Biochemist: Which surface of the target does this minibinder cover? The target is 7,8-dihydroneopterin aldolase from Halothiobacillus, and the binder has 71 residues.

Target sequence: MSAKLSTADDWDWIVIDQLEFDAIIGIYPHEREQVQPLRVDLRLGVEPIHAAVQSDDISTTVDYQRVCETVMALAQSGQFNLVETLAQRCADALFAAFPIQAIQLSVSKPLALPYTRGVGVEIFRRRPVVEFEL

Starting binder: SRYRIPVPSARAREITQEFVREAAKAKTMAEVEAAVAKLFRALSKENVSKEYMKEVNTIIDTFREHIRRQQ

Computed backbone of the complex, before any changes:
Amino acid sequence: MSAKLSTADDWDWIVIDQLEFDAIIGIYPHEREQVQPLRVDLRLGVEPIHAAVQSDDISTTVDYQRVCETVMALAQSGQFNLVETLAQRCADALFAAFPIQAIQLSVSKPLALPYTRGVGVEIFRRRPVVEFEL
Amino acid sequence: SRYRIPVPSARAREITQEFVREAAKAKTMAEVEAAVAKLFRALSKENVSKEYMKEVNTIIDTFREHIRRQQ
């Protein structure tokens, strides 16, 4: 049986709000030498959560603690120049490591500019698709 | 016809999670490559798709690039 592509209307969403940690990020010399706070918000699209509701068992859903650990590990080891790069690499790792169909992800530097509450990027990505001709 | 790359087995996902944790602690290319070798050995037992391996290689390259920038 071939699987049909689901859409955003079909998914349930796991929410992680305001994951905060320190990391090296940015292109300026002071940013390369000192950590700064990052704030990450995630929405993870999953197939409807019927199995988790039926079993009440963590093994049947996405473990959001492990998601947070994965994001922090990547950000803190990567020392990326751009928040855009960090965001894309987080999406890549999360699709490979977790059973998710879509990711909405924002990465911000809350202290980068004194007259903002933060600057950064927000991305939306669907799990990659493969096309082939019949 | 289009399809999403299949979600890998729970075991393959766990192996990939462990790789990320190990590679994040690596301080040398040798340590990254040791983690990569462990990852490939473990994934070879899981019959993962070619498409999944492309995703894994992207993650591996992220950690290799990080180490190269520090040298």

Structural biologist: The binder's helices lie across a helical face of the target, while its opening strand pairs with a strand near the target's C-terminus. All the structures and effects on binding here are computed estimates, not measurements.

Biochemist: For the first trial, rate leucine in place of Gln17 as positive, negative or null for affinity.

Structural biologist: Negative, by prediction. Gln17, in the binder's first helix, hydrogen-bonds to the backbone of target Ala97 and rests against Phe98. Leucine touches both, plus target Thr70, but cannot form that bond. This may be the cost, though contacts also shift elsewhere. The starting design remains the current lead.

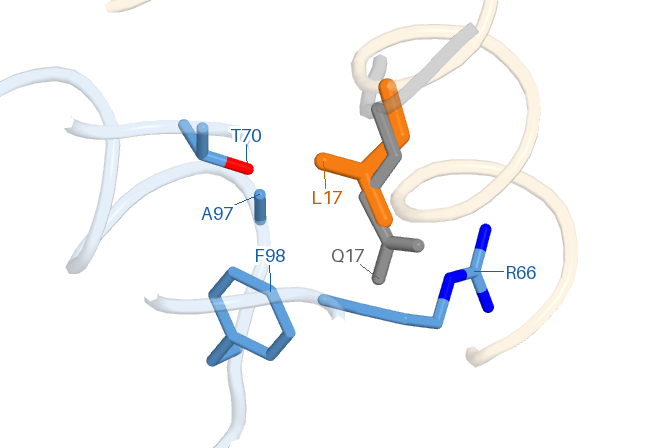
Leucine (orange) in place of Gln17 (gray), with target Arg66, Thr70, Ala97 and Phe98 in blue. Throughout, dashed lines are the polar contacts of just the one model drawn; the text follows the consensus of the predictions, so the two can differ.

Biochemist: Does threonine in place of Arg69 make a stronger binder?

Structural biologist: No, it is predicted to be far weaker. Arg69 reaches from the binder's third helix to hydrogen-bond with the backbone of target Gly78 and Gln79. The variant has no reliable modelled placement, so I can't say what threonine does there.

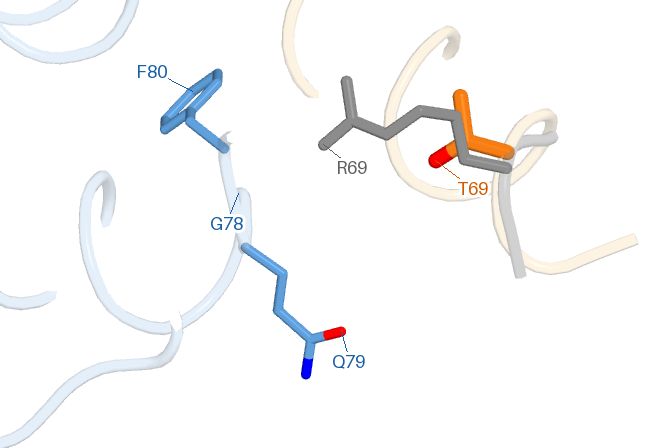
Threonine in place of Arg69, near target Gly78, Gln79 and Phe80.

Biochemist: With tyrosine in place of Val7, is the complex more or less stable?

Structural biologist: Much less stable, as modelled. Val7 sits in a binder loop against target Pro99 and Arg127. A large ring may not fit there, but the variant's position is too uncertain to confirm that.

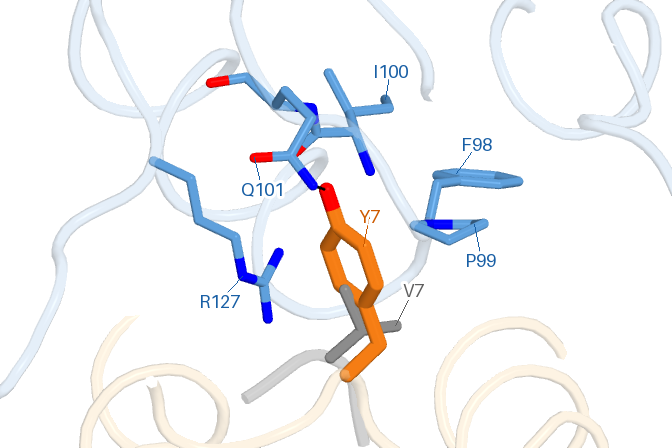
Tyrosine in place of Val7, near target Pro99, Gln101 and Arg127.

Biochemist: I need a binder at least as good as the current lead. Does serine in place of Thr16 clear that bar?

Structural biologist: No, it is predicted to fall far short. Thr16, in the binder's first helix, only grazes target Ala96 and Ala97. Serine removes a methyl group beside those nonpolar residues, which may matter, although no dependable complex emerges.

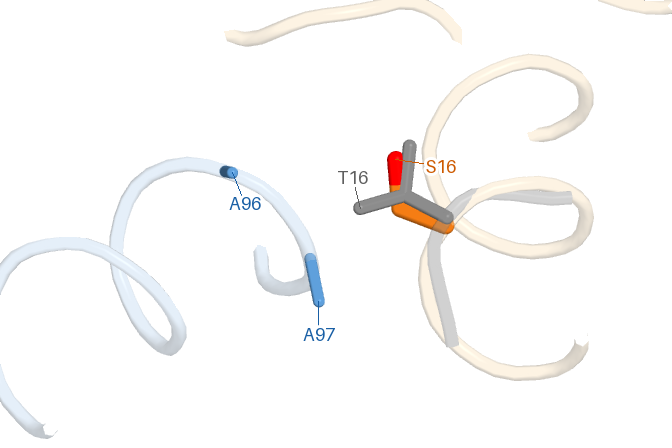
Serine in place of Thr16, beside target Ala96 and Ala97.

Biochemist: How do you rate glutamine in place of Arg69 for affinity?

Structural biologist: Strongly negative, in the prediction. Glutamine can donate hydrogen bonds, as arginine does to target Gly78 and Gln79, but it is shorter and uncharged. Its own contacts are unclear because the binder cannot be placed with confidence.

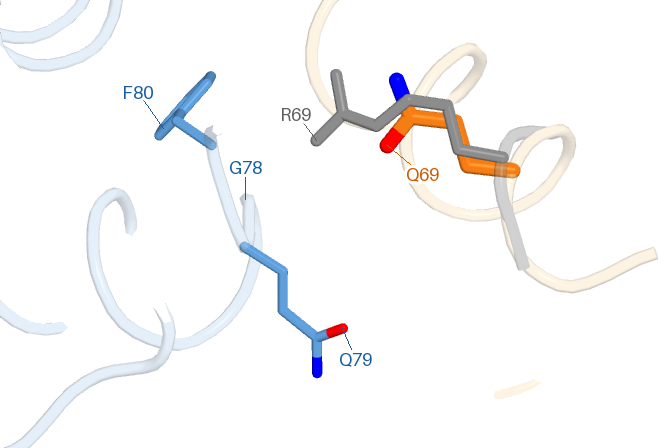
Glutamine in place of Arg69, near target Gly78, Gln79 and Phe80.

Biochemist: Is the binder stronger with valine in place of Thr16?

Structural biologist: Yes, it is predicted to be far stronger. Valine keeps threonine's branched shape but swaps the hydroxyl for a methyl, turning a glancing touch into packing against target Ala97. Together with the serine result, this suggests that the alanine patch favors nonpolar carbon. This variant becomes the current lead.

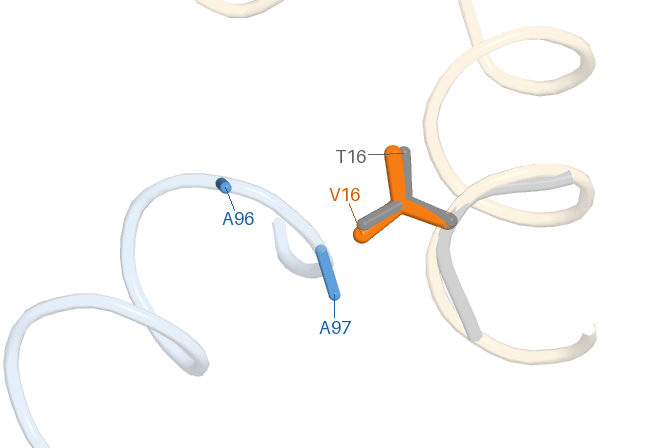
Valine in place of Thr16, beside target Ala96 and Ala97.

Biochemist: Would arginine in place of Tyr52 make that complex more or less stable?

Structural biologist: Far less stable, as computed. Tyr52, in the binder's third helix, lies against target Ala96 and hydrogen-bonds to its backbone. Arginine touches target Ala96 and Pro99 but loses the bond and brings a positive charge near target Arg127. Repulsion is plausible, though the whole binder also sits differently.

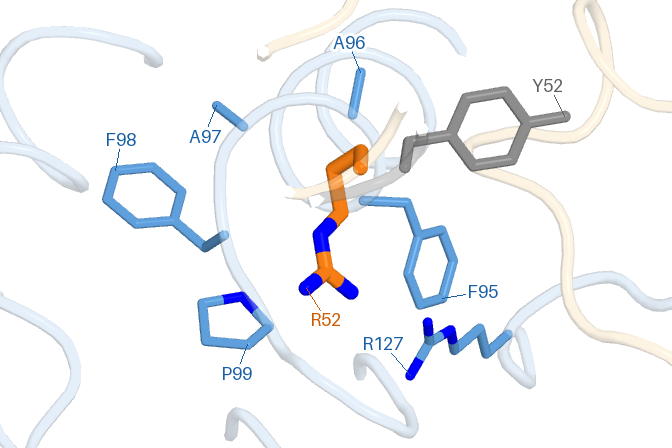
Arginine in place of Tyr52, with the old binder laid onto the new pose, near target Ala96, Pro99 and Arg127.

Biochemist: Does tyrosine in place of Arg13 at least match the current lead?

Structural biologist: No, its predicted binding falls far short. Arg13, in the binder's first helix, lies along target Ala97, Phe98 and Pro99. A rigid ring may follow that surface less well than a flexible chain, but there is no trustworthy arrangement to inspect.

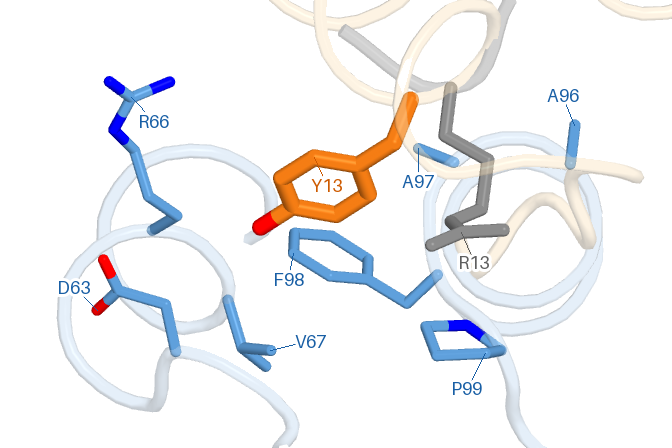
Tyrosine in place of Arg13, laid onto the earlier design's pose, near target Ala97, Phe98 and Pro99.

Biochemist: Is methionine in place of Arg2 positive, negative or null for affinity?

Structural biologist: Null is the prediction. In the current lead, Arg2 on the binder's strand leans against target Glu131. Methionine keeps that contact and adds target Val129, so the charge seems dispensable. The mutation is not carried forward.

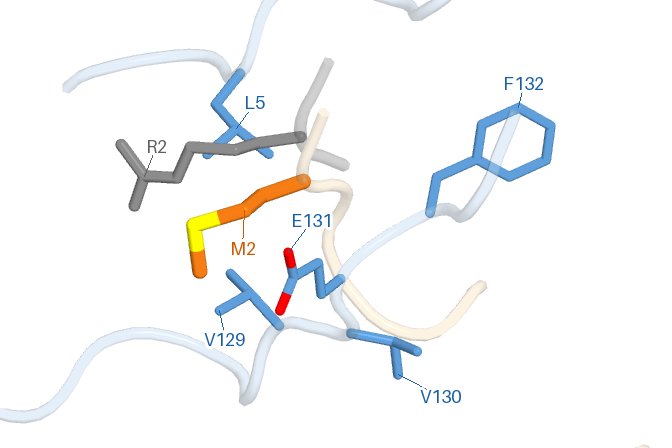
Methionine in place of Arg2, near target Leu5, Val129 and Glu131.

Biochemist: Does leucine in place of Ile59 strengthen binding?

Structural biologist: No, it is expected to bind about as well. Ile59, in the binder's third helix, touches target Asp92 and Ala93, while leucine keeps only Ala93. Binder Ser1 and Thr58 also lose packing, but binder Arg21 is no longer close to the like charge of target Arg66. These changes may offset one another, and the current lead stands.

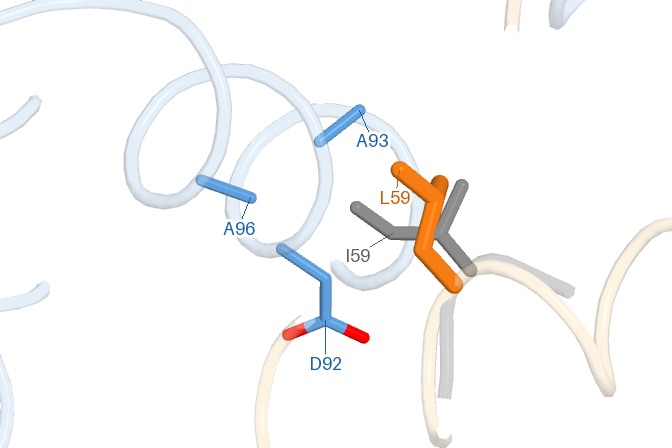
Leucine in place of Ile59, near target Asp92, Ala93 and Ala96.

Biochemist: With tyrosine in place of Arg69, does the complex gain or lose stability?

Structural biologist: It is predicted to lose a great deal. Arginine's hydrogen bond to the backbone of target Gly78 disappears, and tyrosine finds no lasting contact. That alone may not explain so large a drop.

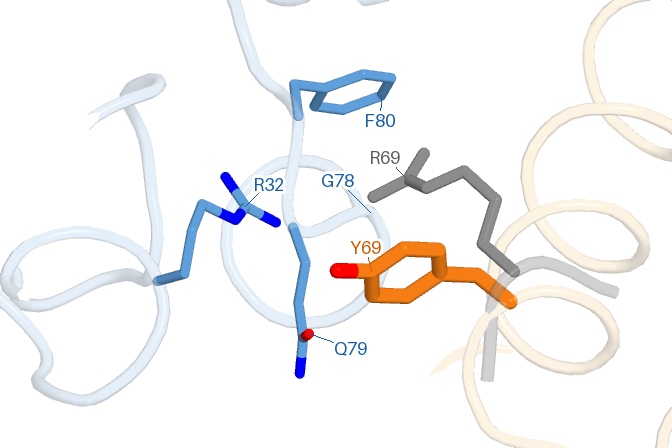
Tyrosine in place of Arg69, with target Arg32, Gly78, Gln79 and Phe80.

Biochemist: Does phenylalanine in place of Pro8 meet the standard of the current lead?

Structural biologist: No, it falls far below in the prediction. Pro8, in the loop after the binder's strand, only brushes target Ala96. Proline's restricted backbone may hold that loop in shape, but the variant's placement is too doubtful to show a cause.

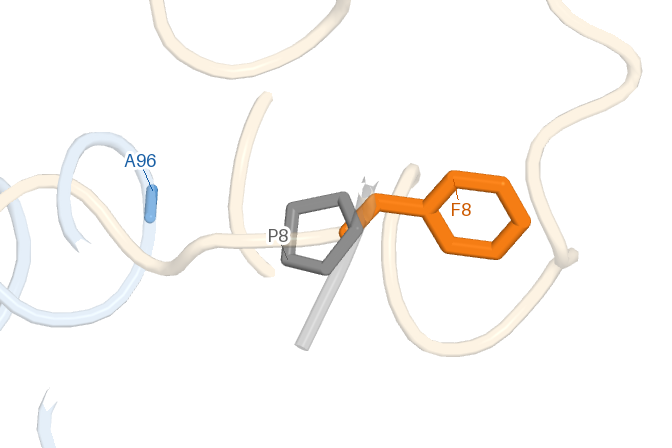
Phenylalanine in place of Pro8, laid onto the earlier design's pose, near target Ala96.

Biochemist: Rate valine in place of Arg2 for affinity.

Structural biologist: Most likely null, as modelled. Valine retains the contact with target Glu131 and adds Leu5 and Val129. As with methionine, extra nonpolar contact here brings no clear benefit, so the binder keeps Arg2.

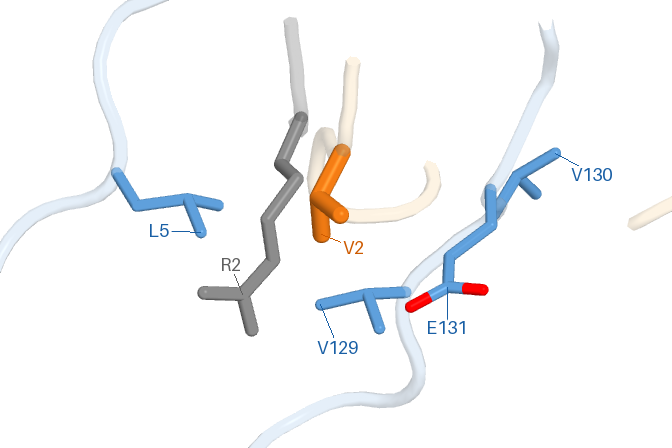
Valine in place of Arg2, near target Leu5, Val129 and Glu131.

Biochemist: Is the variant with valine in place of Ile59 a stronger binder?

Structural biologist: Yes, it is predicted to be stronger, and it becomes the current lead. Valine stays against target Ala93 and lets go of Asp92. Leucine does the same without a gain, so those contacts don't explain it. Perhaps the smaller side chain lets the helices settle together more comfortably.

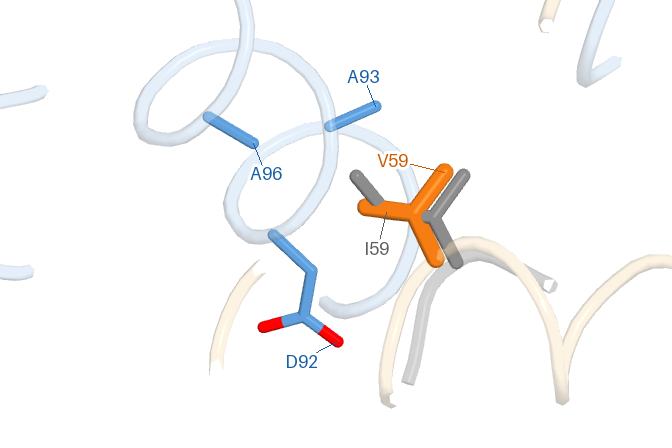
Valine in place of Ile59, near target Asp92, Ala93 and Ala96.

Biochemist: Would leucine in place of Glu55 leave the complex more or less stable?

Structural biologist: More stable, by prediction, and the mutation joins the current lead. Glu55, in the binder's third helix, forms a salt bridge with target Arg127. Leucine gives that up to nestle against target Phe95, Ala96 and Pro128, and covering this nonpolar patch probably outweighs the lost charge pair. Elsewhere, binder Pro6 gains a backbone hydrogen bond to target Arg127, while binder Thr62 loses its bond to target Arg89.

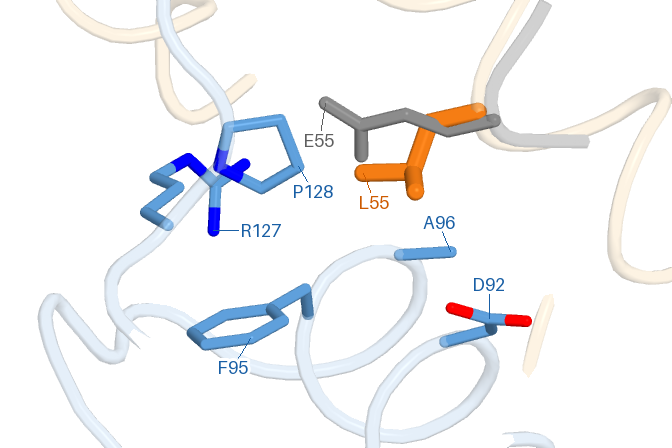
Leucine in place of Glu55, near target Phe95, Ala96, Arg127 and Pro128.

Biochemist: Is a binder with methionine in place of Arg4 at least as good as the current lead?

Structural biologist: Yes, it is predicted to match it, without replacing it. Arg4, on the binder's strand, touches target Leu5, Trp11, Arg126 and Arg127, and hydrogen-bonds to the backbone of Ser6 and Arg127. Methionine simply packs against target Leu5, Gln101 and Arg127. Relief from the like charge of target Arg126 may balance the lost bonds.

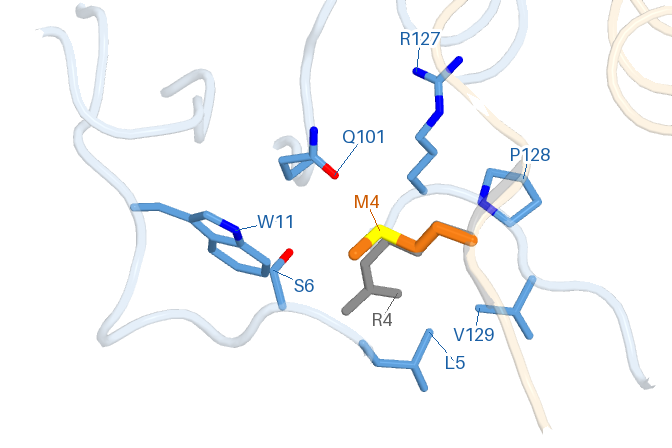
Methionine in place of Arg4, near target Leu5, Ser6, Trp11, Gln101 and Arg127.

Biochemist: Is glutamate in place of Arg69 positive, negative or null for affinity?

Structural biologist: Null, as computed, so the current lead stays. The bond to target Gly78 goes and glutamate makes no persistent contact, while binder Thr62 regains its bond to target Arg89. Arginine is therefore not always needed here. The improved binder may tolerate its loss better, but the contacts don't settle why glutamate differs from the other replacements.

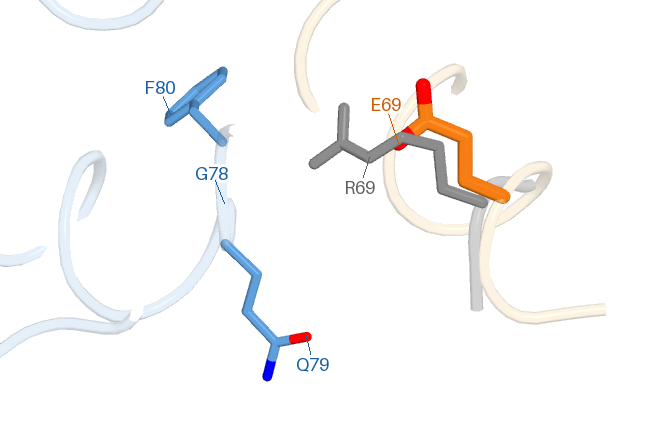
Glutamate in place of Arg69, near target Gly78, Gln79 and Phe80.

Biochemist: Which design comes out best overall?

Structural biologist: The one with valine in place of Thr16, leucine in place of Glu55 and valine in place of Ile59. It is predicted to bind far better than the start, with a confidently modelled interface.

Final binder: SRYRIPVPSARAREIVQEFVREAAKAKTMAEVEAAVAKLFRALSKENVSKEYMKLVNTVIDTFREHIRRQQ

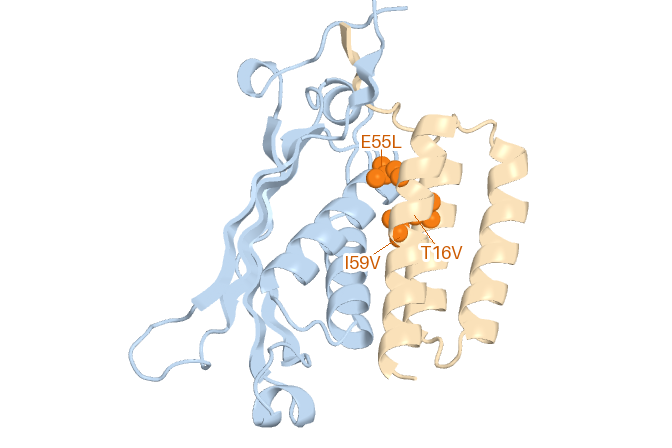
The whole final complex, with the target pale blue, the binder pale orange, and binder Val16, Leu55 and Val59 as orange spheres.

Biochemist: So what does this target want from a binder?

Structural biologist: The predictions favor nonpolar side chains of the right size over target Ala93, Phe95, Ala96, Ala97 and Pro128. On the binder, that means valine at 16, the largest gain, leucine at 55, and valine rather than isoleucine or leucine at 59.

They also favor keeping binder Gln17 and Tyr52, which hydrogen-bond to the target backbone at that patch, along with Val7, Pro8 and Arg13. The binder's strand pairs with target Val130 and Phe132 through its backbone, and positions 2 and 4 accept the nonpolar replacements tried without benefit.

The binder changes to avoid, by these predictions, are aromatic rings at 7, 8 and 13, serine at 16, leucine at 17, and arginine at 52 near target Arg127. At binder position 69, arginine is the safest choice: glutamate matches it in the final design, but threonine, glutamine and tyrosine fare far worse in earlier ones.